Designing a minibinder against ribosomal RNA large subunit methyltransferase H

The target is bacterial ribosomal RNA large subunit methyltransferase H.

Target sequence: MTIKFLCVGKITESYLQEAIEDYLKRLRHYTSIEYREIKAEKRKKTENDLQIRQREYERLCQAITPQELVIALDEHGTAYSSLEFSQLLAQYQRRGEVKTVTFVIGGATGFAEEFLRKARAIVSLSCMTFPHQLCRLILVEQVYRAYTILAGEPYHKM

Starting binder: DDDDDDDDDALFIEIYRLFLEIANRLIRDYGYFNRDLDRRASDAYRRWIAADRDDRAYRAALFRALIRAFLDGFYEYQYYRDRARRS

All structures and outcomes below were computed, and none has been checked by experiment.

1. The binder's Leu11 to Ile and Glu21 to Ser (helix 1) came with Arg59 to Ile (helix 3). The old residues touched the target's Glu13 and Leu16, Met128, and Tyr15, respectively. Relative to the starting design, the changes seemed to strongly disfavor predicted complex formation, so the start remained the running best. The model could not place the binder reliably, leaving no contacts to interpret.

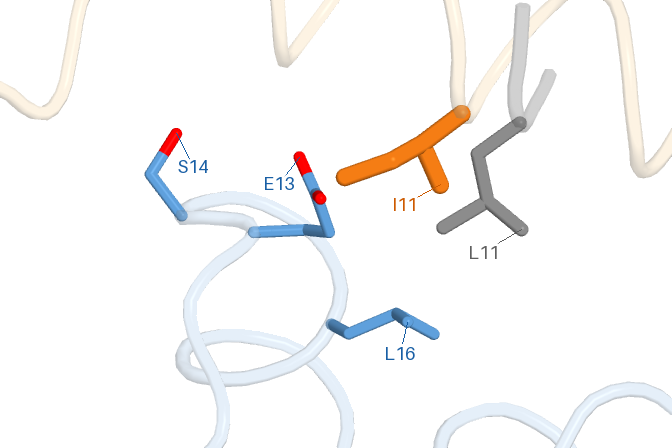
Leu11 to Ile near the target's Glu13 and Leu16, with the old side chain gray, the new one orange and target residues blue. Only one of the repeated predictions is pictured each time, with dashes for its possible hydrogen bonds; only those that persist from model to model count as bonds in the text.

2. Asp8 to Phe and Arg59 to Lys altered two contacts with the target's Tyr15, while Gln78 to Lys replaced a hydrogen-bond partner of target Ser82. Together they appeared to disfavor predicted binding and were dropped. Both Tyr15 contacts survived and Lys78 bonded to target Gln142 instead, so the cause was unclear.

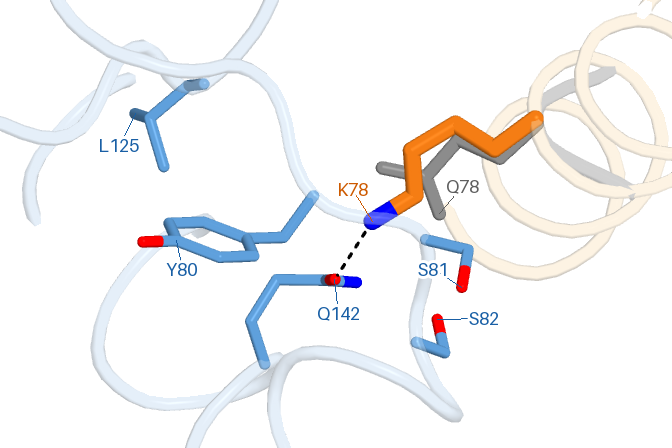
Gln78 to Lys, with target Ser81, Ser82 and Gln142.

3. Helix 3 took Arg56 to Val, Arg68 to His and Phe70 to Met. The arginines had bonded to the target's Glu18 and Tyr155, respectively, and Phe70 lay against target Phe130, Leu134 and Ile138. The set weakened predicted binding and was discarded. His68 bonded to target Tyr23, but Val56 lost the salt bridge and Met70 only grazed Phe130, perhaps covering that greasy patch less well than a ring.

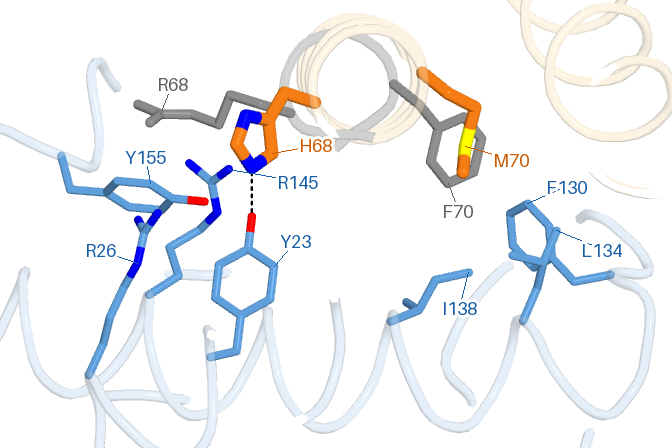
Arg68 to His and Phe70 to Met, with target Tyr23, Phe130 and Tyr155.

4. Leu11 to Tyr, Glu21 to Leu and Ile22 to Arg altered helix 1 where it met the target's Glu13, Leu16 and Met128. Predicted binding deteriorated, and the running best stayed. Tyr11 additionally reached target Gln133, but positions 21 and 22 both left Met128, a plausible cost.

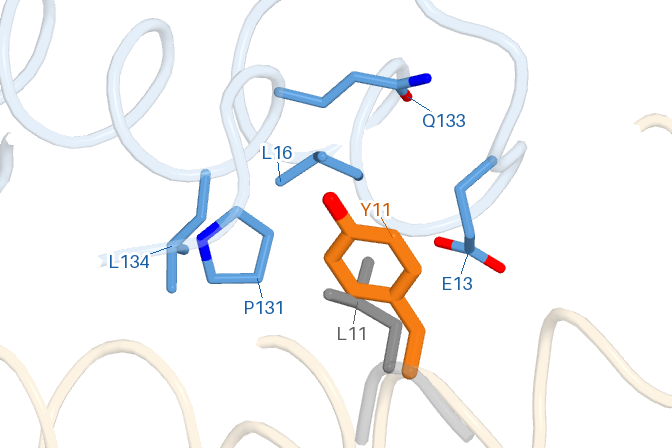
Leu11 to Tyr, with target Glu13, Leu16 and Gln133.

5. Glu21 to Met, Trp48 to Val (helix 2) and Arg68 to Tyr replaced contacts with the target's Met128, Tyr15 and Tyr155, respectively. This variant was predicted to fall behind the running best and was dropped. Met21 kept its contact and Tyr68 moved to target Asp22 and Tyr23. Binder positions 8, 48 and 59 all lost Tyr15, which may have mattered.

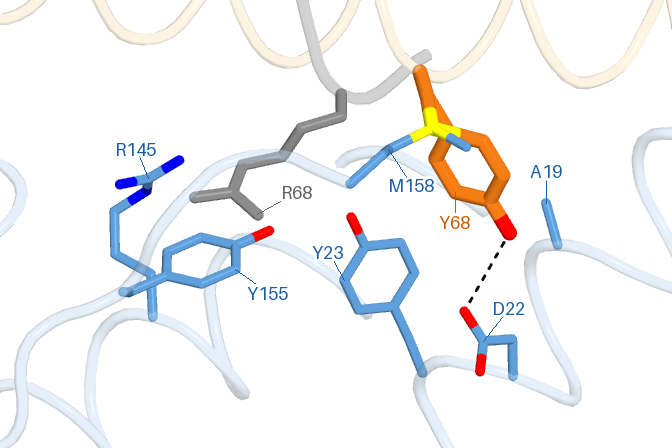
Arg68 to Tyr, with target Asp22, Tyr23 and Tyr155.

6. Asp7 to Arg and Asp8 to Leu removed acids near the target's Glu13, and Gln78 to Ile removed a hydrogen bond to target Ser82. The changes seemed to disfavor modelled complex formation and were not kept. Leu8 still met target Tyr15, but Ile78 merely brushed target Leu125. Relieving repulsion apparently did not suffice here.

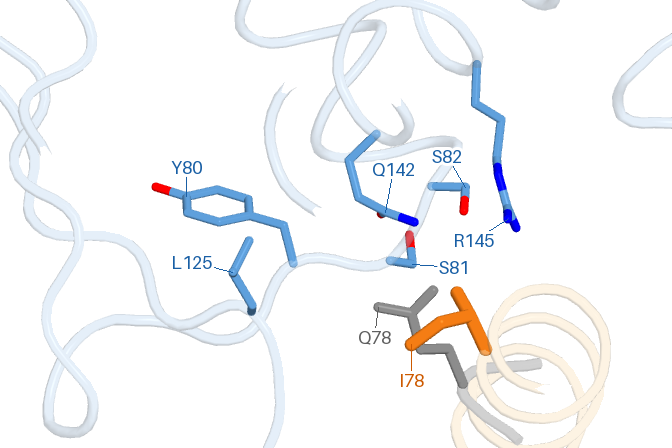
Gln78 to Ile, with target Ser81, Ser82 and Leu125.

7. Asp8 to Leu returned, with Arg81 to Glu and Asp82 to Ala in helix 3. Arg81 had grazed the target's Ala79, and the aspartates sat near target Glu13 and Glu84. As a set, they appeared to favor predicted binding and became the running best. Leu8 rested on target Tyr15, Glu81 had no stable partner, and binder Arg86 gained a salt bridge to Glu84. Removing like charges at both sites probably helped.

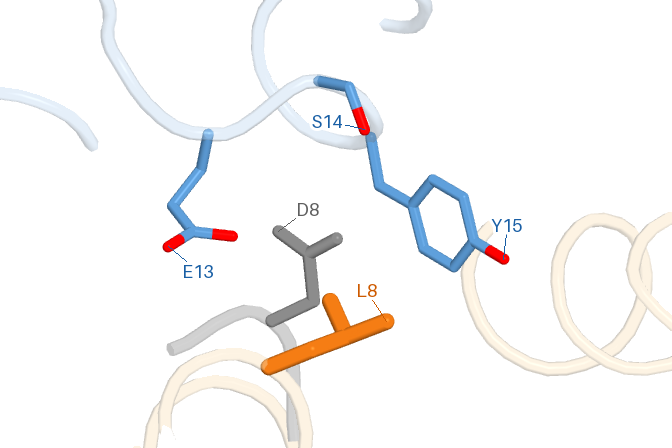
Asp8 to Leu, with target Glu13 and Tyr15.

8. Asp4 to Glu and Tyr79 to Glu, at positions without stable contacts, joined Glu21 to Arg and Gln78 to Ile. Glu21 touched the target's Met128, and Gln78 now bonded to target Tyr80 and Gln142. The combination strengthened predicted binding and was carried forward. Glu4 stayed free and Arg21 kept Met128, while Ile78 met target Ser81. New bonds from Glu79 to the target's Ser82 backbone and from binder Arg64 to target Glu18 may explain the gain.

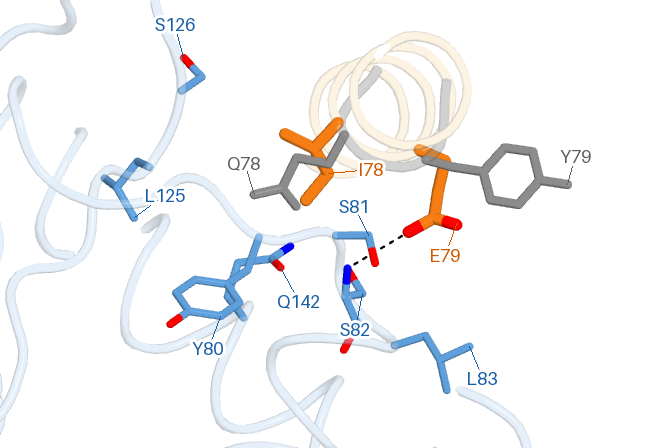
Gln78 to Ile and Tyr79 to Glu, with target Tyr80, Ser81 and Ser82.

9. Glu14 to Gln, Ile15 to Val and Glu79 to Asp were conservative changes. The old residues touched the target's Pro131, grazed its Leu16 and Leu134, and bonded to its Ser82, respectively. Predicted binding deteriorated sharply, and the set was dropped. Gln14 and Asp79 kept their partners, but Val15 lost contact and binder Arg64 lost its salt bridge. Shorter side chains may have shifted the fit.

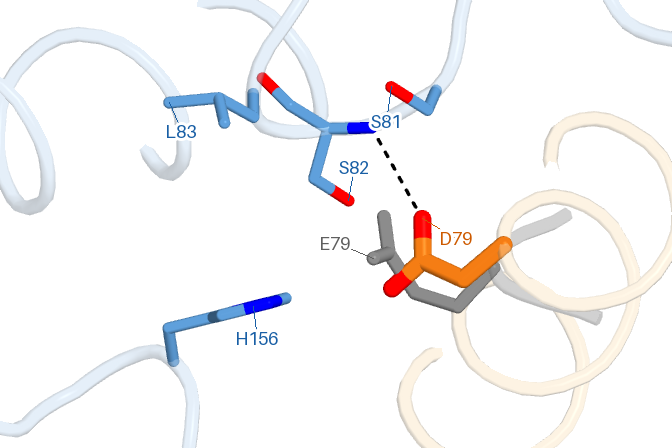
Glu79 to Asp, with target Ser81 and Ser82.

10. Helix 3 took Ile67 to Glu, Tyr75 to His and Arg85 to Met. Ile67 touched the target's Ala19, Tyr75 its Ser82 and Arg145, and Arg85 bonded to its Ala79 and Glu84. The variant was predicted to fall far behind and was discarded. Glu67 and His75 hydrogen-bonded to target Tyr23 and Ser82, but Met85 held nothing. Losing a salt bridge and placing charge against target Leu137 were likely costs.

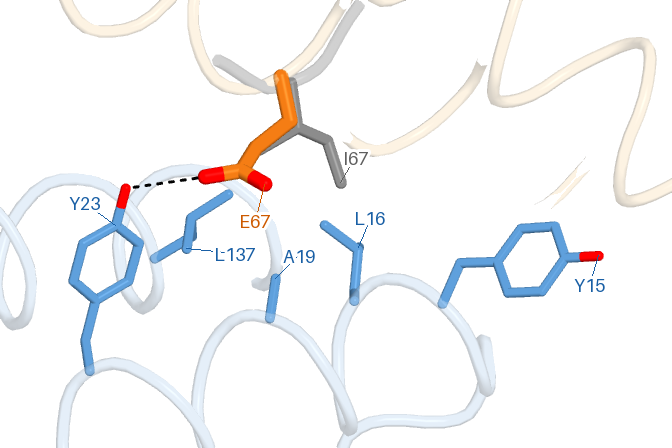
Ile67 to Glu, with target Ala19, Tyr23 and Leu137.

11. Ile22 to Val and Arg56 to Phe, beside the target's Met128 and Tyr15, accompanied Leu71 to Ile and Tyr75 to Met. Leu71 nestled among target Tyr23, Leu137, Ile138 and Glu141, and Tyr75 spanned target Ser82 and Arg145. The changes seemed to strongly disfavor predicted complex formation and were rejected. Ile71 lost Tyr23 and Ile138, and Met75 lost Ser82, suggesting that shape mattered beyond hydrophobicity.

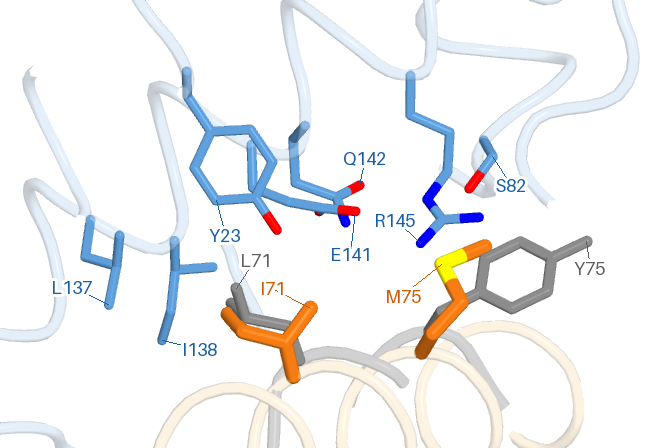
Leu71 to Ile and Tyr75 to Met, with target Tyr23, Ser82, Ile138 and Arg145.

12. Arg56 to Tyr, at the edge of the target's Tyr15, came with Asp72 to Tyr and Glu79 to Arg. These acids had bonded to target Arg145 and Ser82. Together the changes appeared to disfavor predicted binding heavily and were dropped. Tyr72 reached target Met158, but both bonds vanished, probably outweighing that contact.

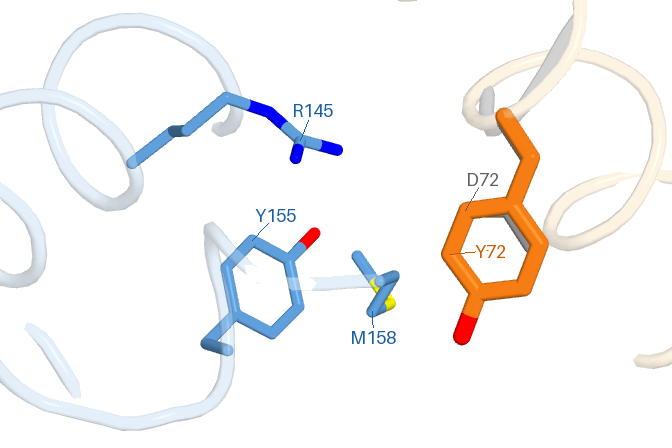
Asp72 to Tyr, with target Arg145 and Met158.

13. Leu11 to Val, Leu18 to Gln and Tyr77 to Leu altered contacts with the target's Glu13 and Leu16, Phe130 and Pro131, and Met128, respectively. The set favored predicted binding and became the running best. Val11 kept Glu13, Leu77 kept Met128, and Gln18 lay against target Pro131 and Leu134. Binder Arg21 now bonded to target Thr129, and binder Glu81 to target Ser126, suggesting a closer fit along this loop.

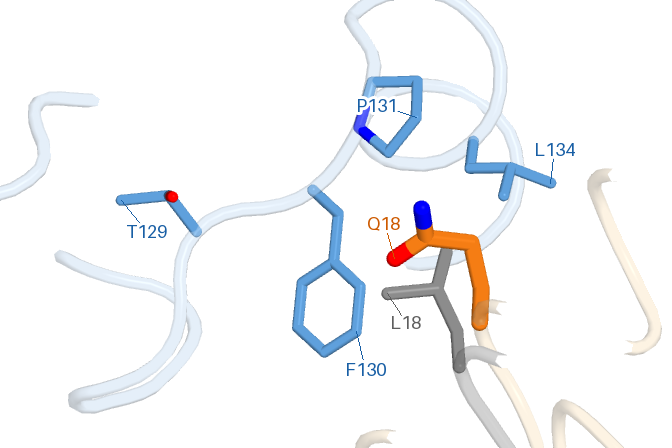
Leu18 to Gln, with target Phe130, Pro131 and Leu134.

14. Asp7 to Arg, Phe33 to Asn (in a loop) and Arg35 to Asp (helix 2) replaced binder residues with no lasting target contact. Predicted binding held steady, and the running best was retained. Only Arg7 reached the target, at Glu13, so these positions probably contributed little.

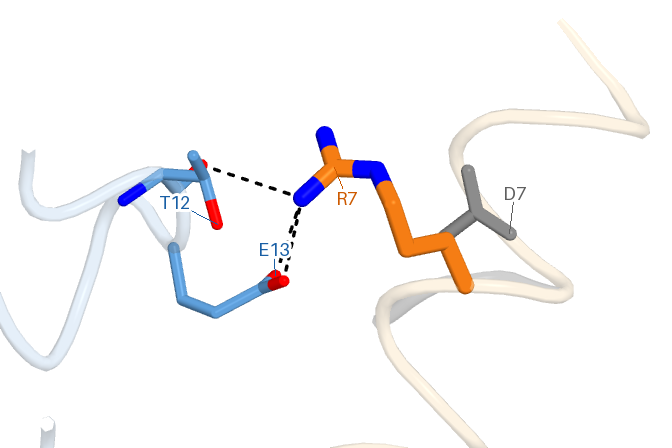
Asp7 to Arg, with target Thr12 and Glu13.

15. Arg25 to Tyr and Ala60 to Lys, at the target's Met128 and Tyr15, joined Phe74 to Val. Phe74 had covered target Leu125, Ser126, Phe130, Ile138 and Gln142. The variant was predicted to come out about level and was not adopted. Val74 kept only Ile138, but Tyr25 added target Cys127 and Lys60 formed a salt bridge with target Glu18, possibly compensating.

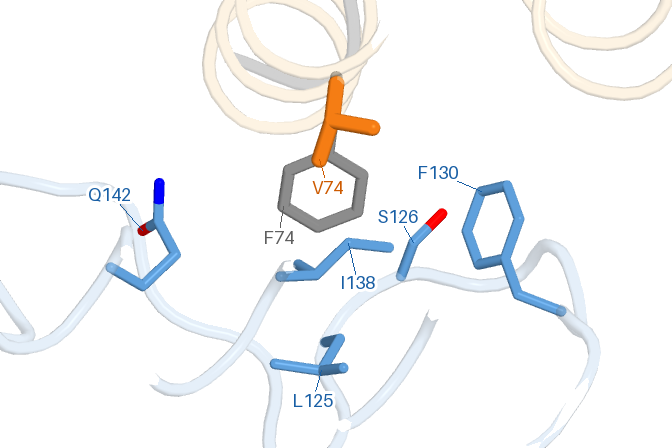
Phe74 to Val, with target Leu125, Phe130 and Ile138.

16. Arg21 to Glu, Glu81 to Asp and Ala82 to Leu came next. Arg21 bonded to the target's Thr129 backbone, Glu81 to its Ser126 and Cys127, and Ala82 touched its Ser81. The changes seemed to strongly disfavor modelled complex formation and were dropped. Leu82 added target Ala79 and Tyr80, but those hydrogen bonds disappeared. Asp81 was probably too short, and Glu21 could not donate to a backbone carbonyl.

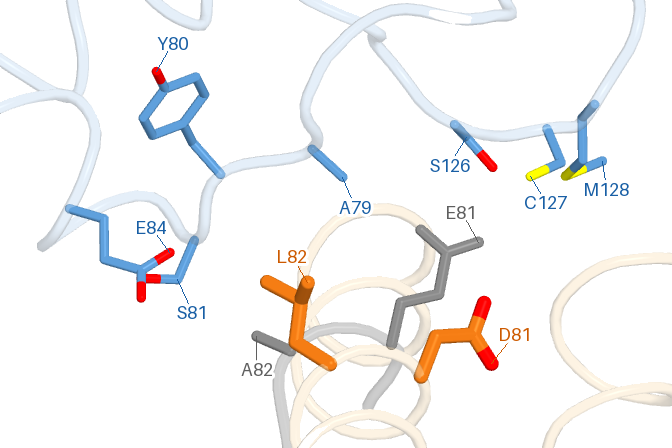
Ala82 to Leu and Glu81 to Asp, with target Ser81, Ser126 and Cys127.

17. Arg56 to Leu, Leu71 to Asn and Asp72 to Gln altered helix 3. Arg56 grazed the target's Tyr15, Leu71 sat among its Tyr23, Leu137, Ile138 and Glu141, and Asp72 now lacked a stable partner. Together they appeared to disfavor predicted binding and were discarded. Asn71 hydrogen-bonded to Tyr23 but lost Leu137 and Ile138, probably a poor exchange in a hydrophobic site.

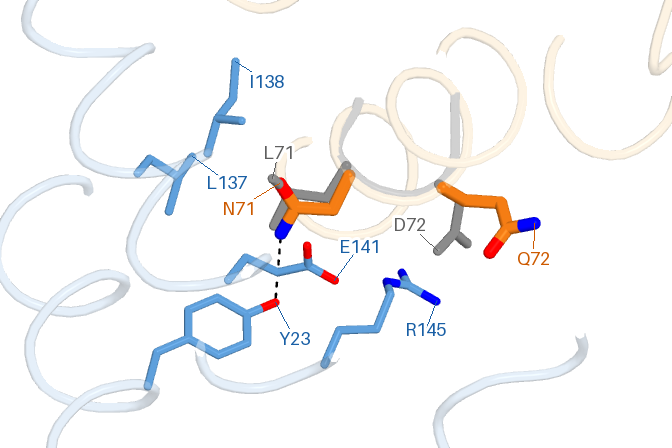
Leu71 to Asn and Asp72 to Gln, with target Tyr23, Leu137, Ile138 and Arg145.

The overall best was the design from trial 13, which also carried the changes from trials 7 and 8. It was predicted to bind far better than the start, with a confidently modelled interface.

Final binder: DDDEDDDLDAVFIEIYRQFLRIANRLIRDYGYFNRDLDRRASDAYRRWIAADRDDRAYRAALFRALIRAFLDGFYELIEYEARARRS

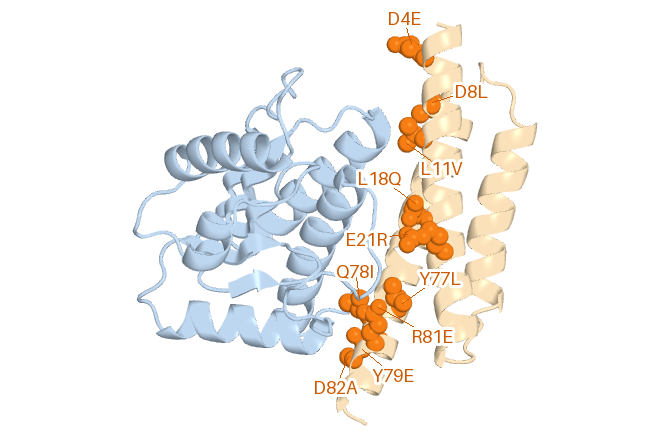
The final complex, with the target pale blue, the binder pale orange and side chains that differ from the start as orange spheres.

Because changes always came in groups, individual preferences remain inferences. The predictions favored a hydrophobic center on helix 3, with Ile67, Phe70 and Leu71 covering the target's Ala19, Tyr23, Phe130, Leu134, Leu137 and Ile138, and Tyr75 against target Arg145. Binder Phe74 made broad contacts but seemed replaceable alongside other changes. On the flanks, binder Leu8 and Phe63 covered target Tyr15, and binder Ile22 and Leu77 covered target Met128.

Around that center, the predictions favored long charged side chains: binder Arg21 for target Thr129, Arg64 for target Glu18, Glu79 for target Ser82, Glu81 for target Ser126 and Cys127, and Arg85 for target Glu84. They argued against acids at binder positions 8 and 82, polar residues at 67 and 71, and shortening the glutamates at 79 and 81.